Recognition of a DUF4258 domain-containing protein by a nanobody

The target was a DUF4258 domain-containing protein from Streptosporangiales, and the binder was a nanobody of 123 residues. Residues are numbered sequentially along each chain, without an antibody numbering scheme.

Target sequence: MTYSINFHAAASAQIPGLPERAFLALLDELAGIGADPHHRGVAHPEDAAFREQVFGGVGLVSFVVDDATKVVTVYSITWAG

Starting design: EVQLLESGGGEVQPGGSLRLSCAASGFTISSYYMSWYRQAPGKQREWVSTITRSGYTFYAESVKGRFTISRDNAKNTLYLQMSSLRAEDTAVYYCATGNSSGSDPGGPRGQYWGQGTLVTVKP

All structures were predicted, and each effect came from comparing computed interfaces rather than from measurement.

The starting design engaged the target with both loops and framework. Y33 of CDR1 hydrogen-bonded to target E20 and lay against target F23 and L24. In CDR2, T50 met target L27, Y56 met target A31, and F58 rested on target I5, F7, L27 and L30. Framework W47 covered target F7, I15, P16 and F23, while framework E61 and K64 made hydrogen bonds along the target's I5 to S12 stretch. In CDR3, the backbone of N99 bonded to target E20.

Design 1. In terms of predicted binding, Y33F made the binder inferior to the starting design, which served as the current lead. The tyrosine had hydrogen-bonded to target E20, and with phenylalanine the binder could not be placed reliably. Since only the hydroxyl was removed, that bond probably mattered.

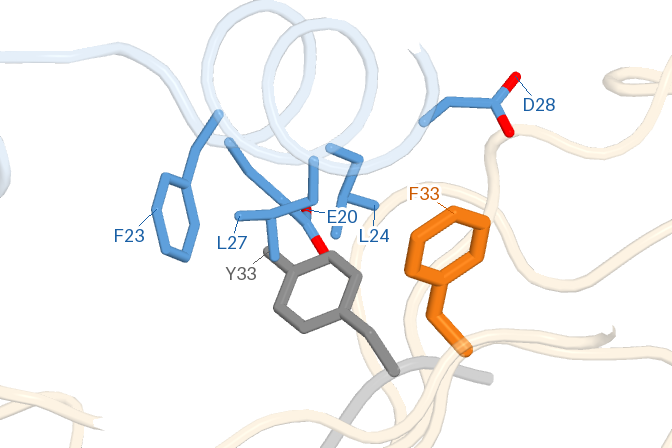
Y33F is shown with the old side chain in gray, the new one in orange, and target E20, F23, L24, L27 and D28 in blue. Throughout, dashed lines are the polar contacts of just the one model drawn; a bond that most other predictions lack is treated as absent in the text.

Design 2. As a result of Y56K, predicted affinity was neither appreciably gained nor lost, and the lead stood. Lysine lay against target A31 as tyrosine had, presumably through its aliphatic stem. Binder contacts with target N6, S12 and L30 lapsed without evident cost.

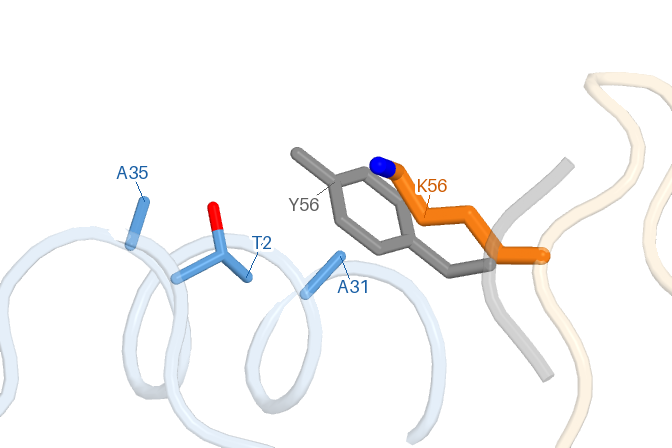
Y56K is shown beside target T2, A31 and A35.

Design 3. With D104T in place, the binder was predicted to underperform the current lead. This CDR3 aspartate had no persistent contact with the target, and the variant had no well-defined binding mode, so contacts did not explain the loss.

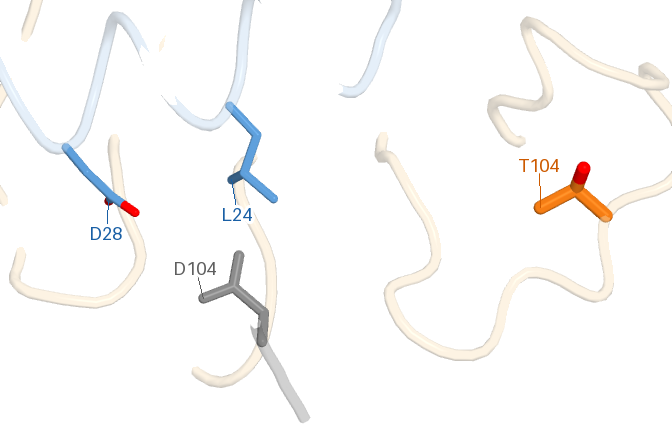
D104T is overlaid on the earlier pose, near target L24 and D28.

Design 4. The sequence containing Y33W was predicted to bind far more loosely than the current lead, and its orientation was uncertain. Tyrosine had fitted against target E20, F23 and L24. The larger indole probably could reproduce neither that fit nor the hydroxyl's hydrogen bond.

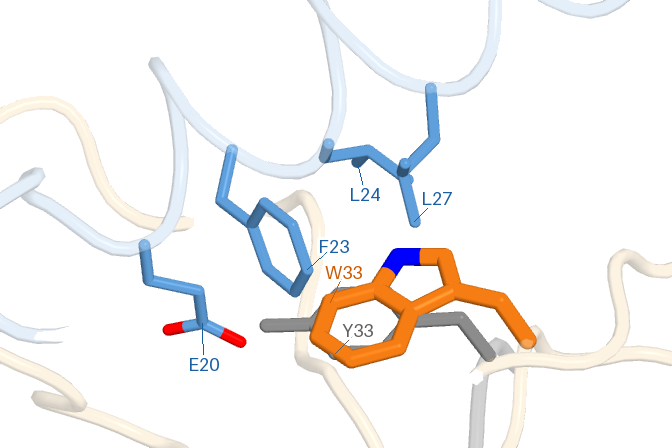
Y33W is shown with target E20, F23, L24 and L27.

Design 5. For modelled binding, S35I made the binder far inferior to the current lead. The CDR1 serine had only grazed target F23, and isoleucine gave no dependable complex. Although a hydrophobic group might suit a neighbouring phenyl ring, there may have been no room for a branched one.

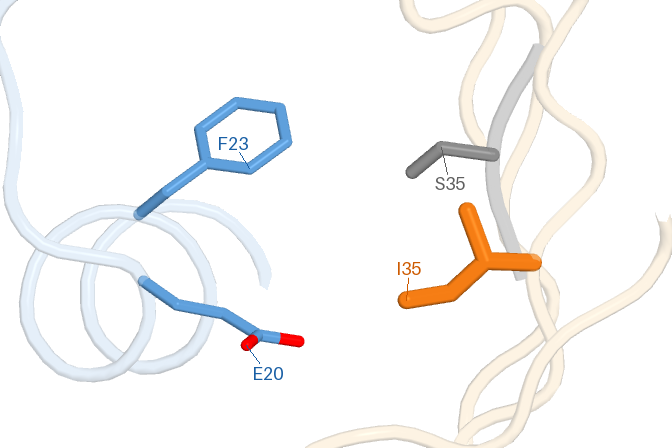
S35I is shown near target E20 and F23.

Design 6. Through G98R, predicted affinity was lost relative to the current lead. This CDR3 glycine had lightly brushed target E20. Arginine might in principle pair with that acid, but no reliable pose emerged, perhaps because the position needed glycine's small size or backbone freedom.

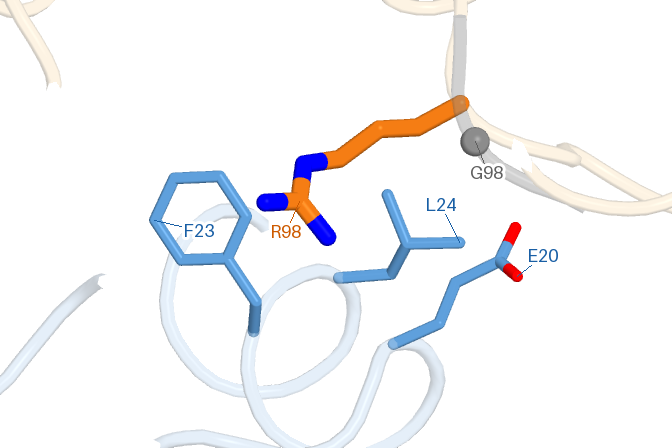
G98R is shown with target E20, F23 and L24.

Design 7. Carrying D104G, the binder underperformed the current lead in the prediction. The aspartate had held no lasting target contact, and the glycine variant could not be positioned with confidence. Threonine's branching was therefore unlikely to be the whole explanation for the earlier loss here.

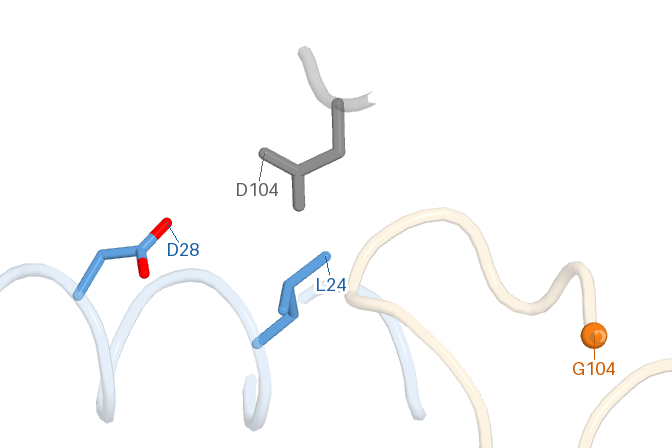
D104G is superimposed on the earlier pose, with target L24 and D28.

Design 8. The sequence containing D104W was expected to bind far more loosely than the current lead. Again no steady contact was removed, yet the binding mode became uncertain. All three replacements lacked the carboxylate, suggesting an indirect role for it in loop shape or charge balance.

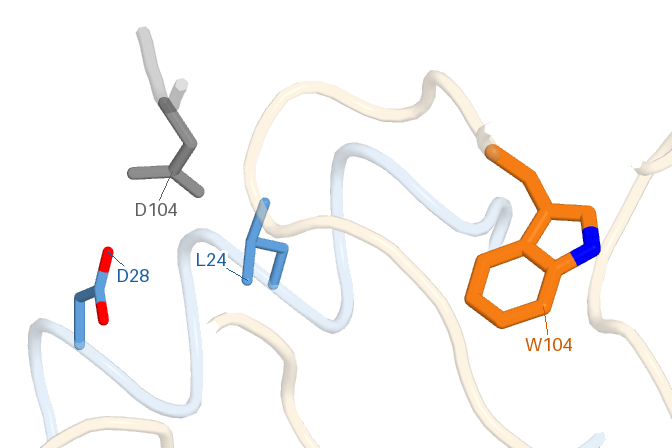
D104W is laid onto the earlier pose, beside target L24 and D28.

Design 9. In computed binding, F58G left the binder far inferior to the current lead. The phenyl ring had bridged the target's strand residues I5 and F7 and its helical L27 and L30. Glycine gave no trustworthy pose, presumably because nothing remained to cover this hydrophobic patch.

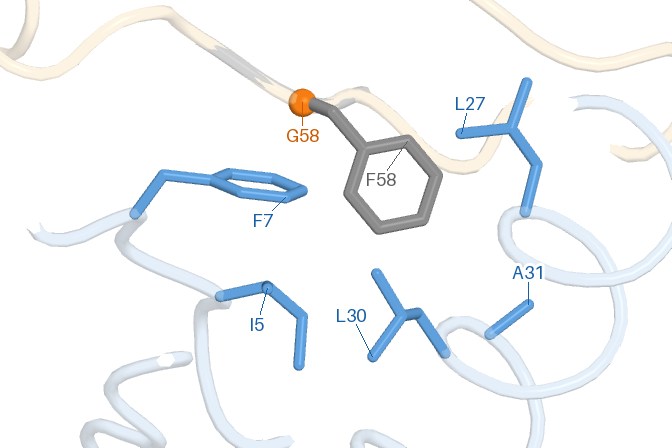
F58G is overlaid on the earlier pose, with target I5, F7, L27, L30 and A31.

Design 10. As a result of G106D, a large amount of predicted affinity was gained, and this design became the current lead. Where the CDR3 glycine had made no stable contact, aspartate formed a salt bridge with target R21. Binder P105 also gained a backbone hydrogen bond to that arginine, while binder Y37 and R109 settled against target P16 and L18, respectively. The charge pair plausibly anchored the loop and helped these other contacts form.

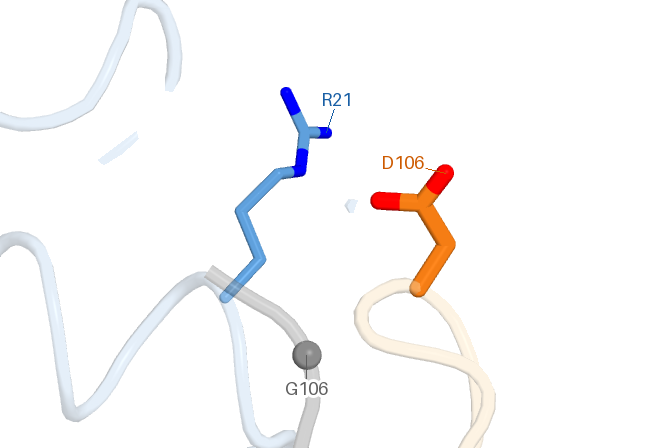
G106D is shown with target R21, the old binder laid onto the new pose.

Design 11. With R109K in place, the binder was predicted to fall far short of the current lead. The CDR3 arginine had hydrogen-bonded to the backbone of target I15 and L18 and lain against target L18, P19, E20 and F23. Lysine sustained none of this, and binder Y33 switched its hydrogen bond from target E20 to D28. Positive charge alone apparently could not substitute for the flat guanidinium group and its several hydrogen-bond donors.

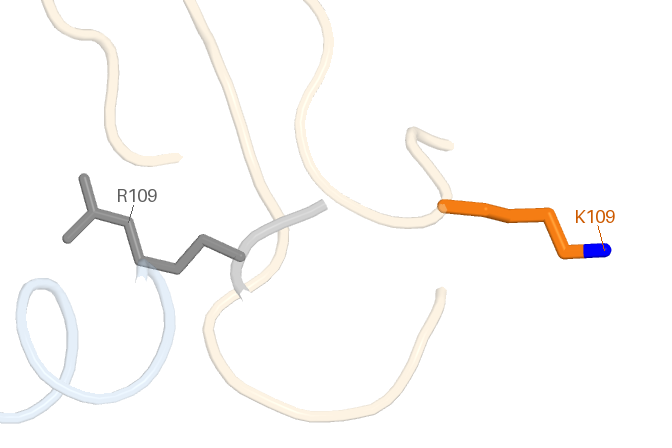
R109K is shown with the old binder laid onto the new pose and no target residue close enough to draw.

Design 12. The sequence containing N99D was modelled as binding about as tightly as the current lead, and was not kept. In the lead, this CDR3 asparagine only skirted target E20, and aspartate did likewise. A new backbone bond from binder G107 to target E20, and contact between binder R109 and target P16, brought no clear benefit.

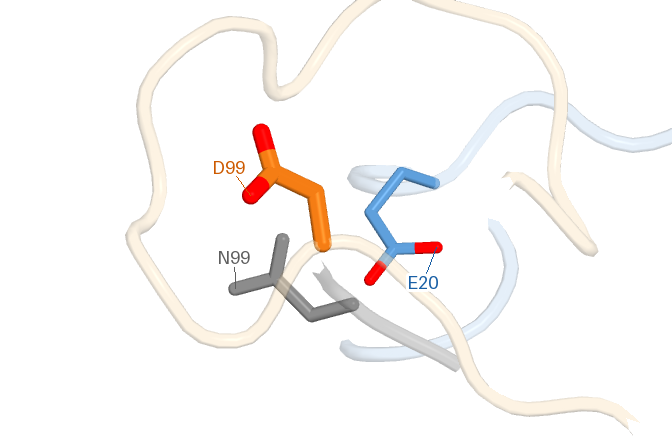
N99D is shown beside target E20.

Design 13. In terms of predicted binding, Y56D put the binder on par with the current lead, which was retained. Aspartate scarcely reached target A31, where tyrosine had rested. Some packing on target F7 and L27 was lost, while binder E61 gained a bond to the backbone of target A9. Tolerance of either charge suggested that binder position 56 was peripheral.

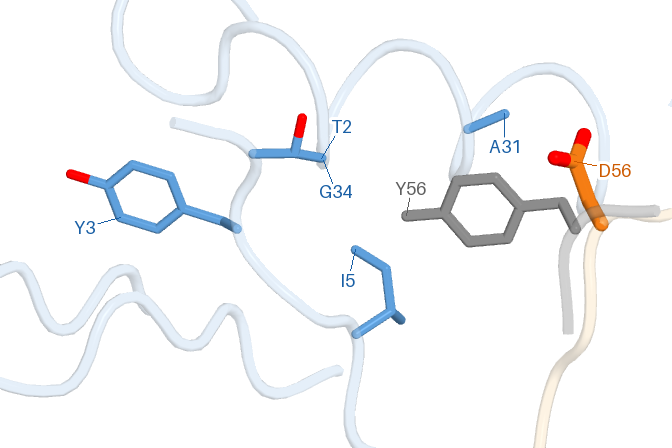
Y56D is shown with target T2, Y3, I5, A31 and G34.

Design 14. Following Y33R, much of the current lead's predicted affinity was lost. Arginine kept contact with target L24 and formed a salt bridge with target D28, but gave up tyrosine's contacts with target E20, F23 and L27. The binder shifted, and its W47 left target F7 and S12. The new charge pair seemingly could not compensate for the missing phenol.

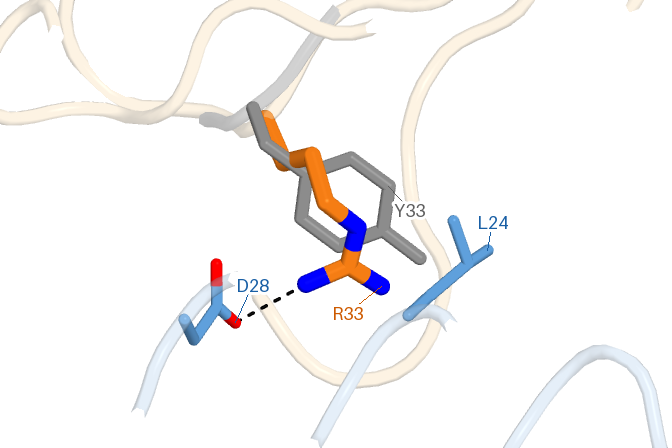
Y33R is shown with target L24 and D28, the old binder laid onto the new pose.

Design 15. With T52S in place, the binder was predicted to outperform the current lead, and the replacement was carried forward alongside G106D. The CDR2 threonine had touched target L27, whereas serine made no lasting contact. Binder Y59 and E61 gained backbone-to-backbone hydrogen bonds with target F7, although E61 lost its packing there and binder K64 lost its bond to target N6. Removing a methyl group may have let the binder align better with the target's strand.

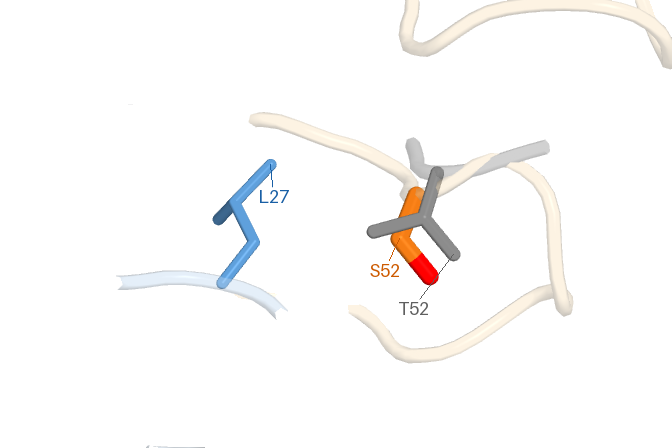
T52S is shown beside target L27.

Design 16. The sequence containing S103A bound with essentially unchanged tightness in the prediction, so the current lead remained. Neither residue at this CDR3 position engaged the target steadily. Elsewhere, binder Y59 gained a backbone bond to target I5, and binder W47 lost contact with target P16.

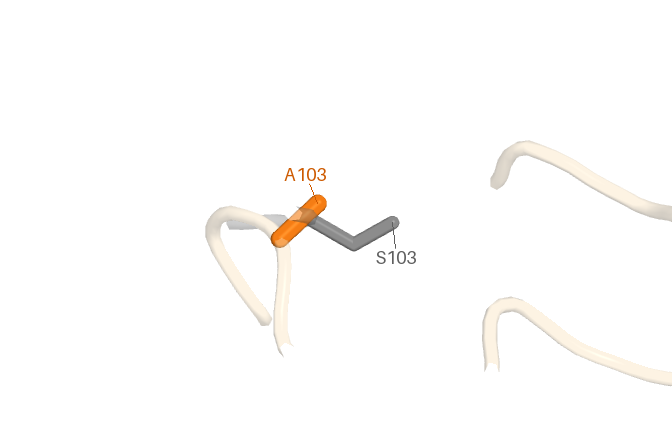
S103A is shown with no target residue near enough to draw.

Design 17. For computed binding, R109G made the binder far inferior to the current lead. Glycine retained neither the arginine's bonds to the backbone of target I15 and L18 nor its surrounding packing. The backbone bond between binder Y59 and target F7 also disappeared, suggesting that the arginine steadied the wider interface.

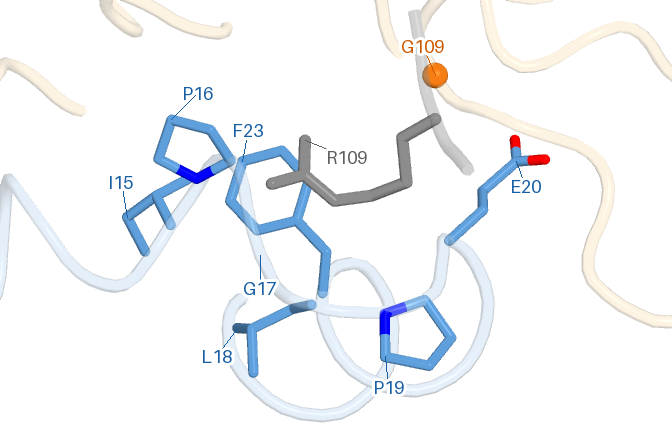
R109G is shown with target I15 through E20 and F23.

Design 18. As a result of T50S, predicted affinity fell far below that of the current lead. Threonine had nestled against target F23 and L27, which serine hardly reached. The backbone bonds to target F7 were lost, and a new salt bridge from binder R53 to target D28 did not offset the damage. Here the methyl group probably filled a hydrophobic gap, whereas the same replacement at binder position 52 had been favorable.

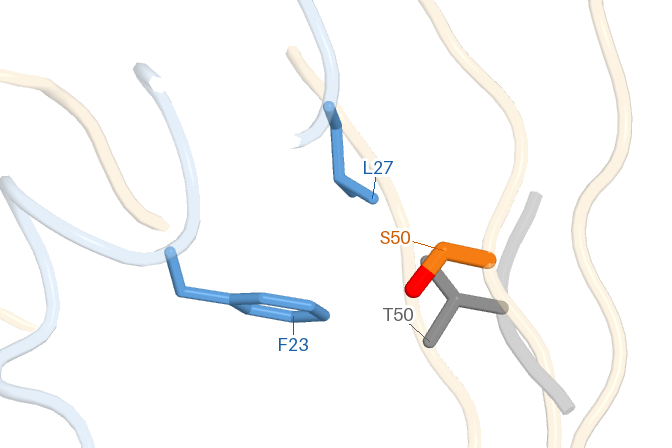
T50S is shown with target F23 and L27.

Design 19. With R109K introduced into the lead that now carried T52S, the binder was predicted to underperform that lead by a wide margin. Lysine again kept none of the arginine's contacts. Binder Y33 exchanged target E20 for D28, which also paired with binder R53, and binder Y33 and T50 both left target F23. The need for arginine thus appeared to hold in both backgrounds.

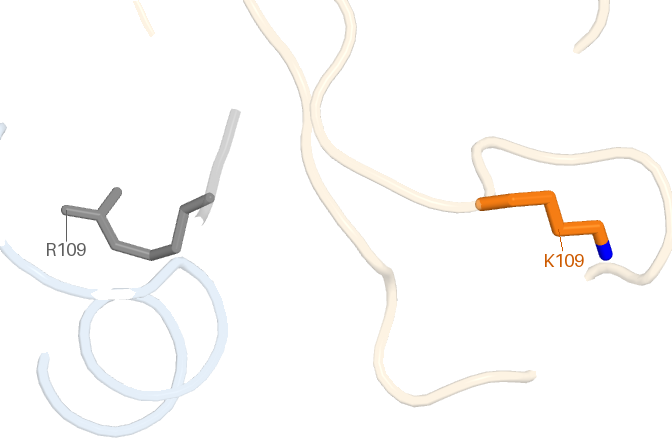
R109K is shown with the previous binder superimposed on the new pose and no target residue within drawing range.

The best design overall was design 15, T52S/G106D, which was predicted to bind far better than the starting design and had a confidently modelled interface.

Final sequence: EVQLLESGGGEVQPGGSLRLSCAASGFTISSYYMSWYRQAPGKQREWVSTISRSGYTFYAESVKGRFTISRDNAKNTLYLQMSSLRAEDTAVYYCATGNSSGSDPDGPRGQYWGQGTLVTVKP

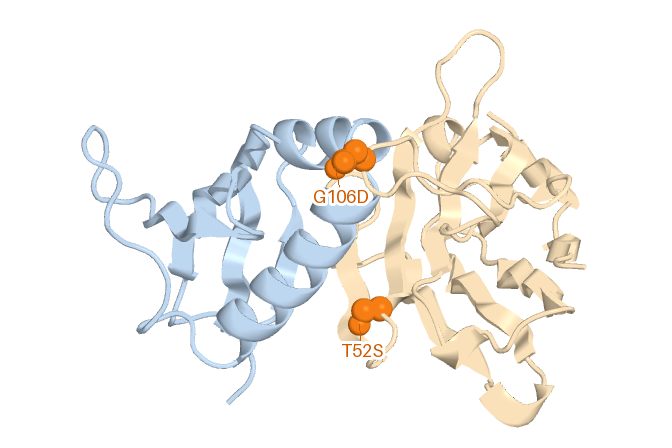
The final complex is shown with the target in pale blue, the binder in pale orange and the T52S/G106D side chains as orange spheres.

The predictions favored a binder that covered the target's hydrophobic face around F7, F23 and L27 and secured its margins with polar bonds. On the binder, this meant an aromatic ring at F58, threonine's methyl group at T50, and tyrosine at position 33 to reach target E20. Binder W47 shared this face but was never varied. In CDR3, the predictions favored aspartate at 106 opposite target R21 and arginine at 109 against the target's backbone. Serine was preferred to threonine at binder position 52, where it accompanied backbone pairing with target F7.

Binder positions 56, 99 and 103 tolerated the replacements tried. The predictions argued against adding bulk at binder S35 or G98, replacing binder D104 despite its lack of steady contacts, and trading the contacts around target E20 and F23 for ones with target D28. Even conservative replacements such as Y33F, T50S and R109K were disfavored at the positions that carried the interface.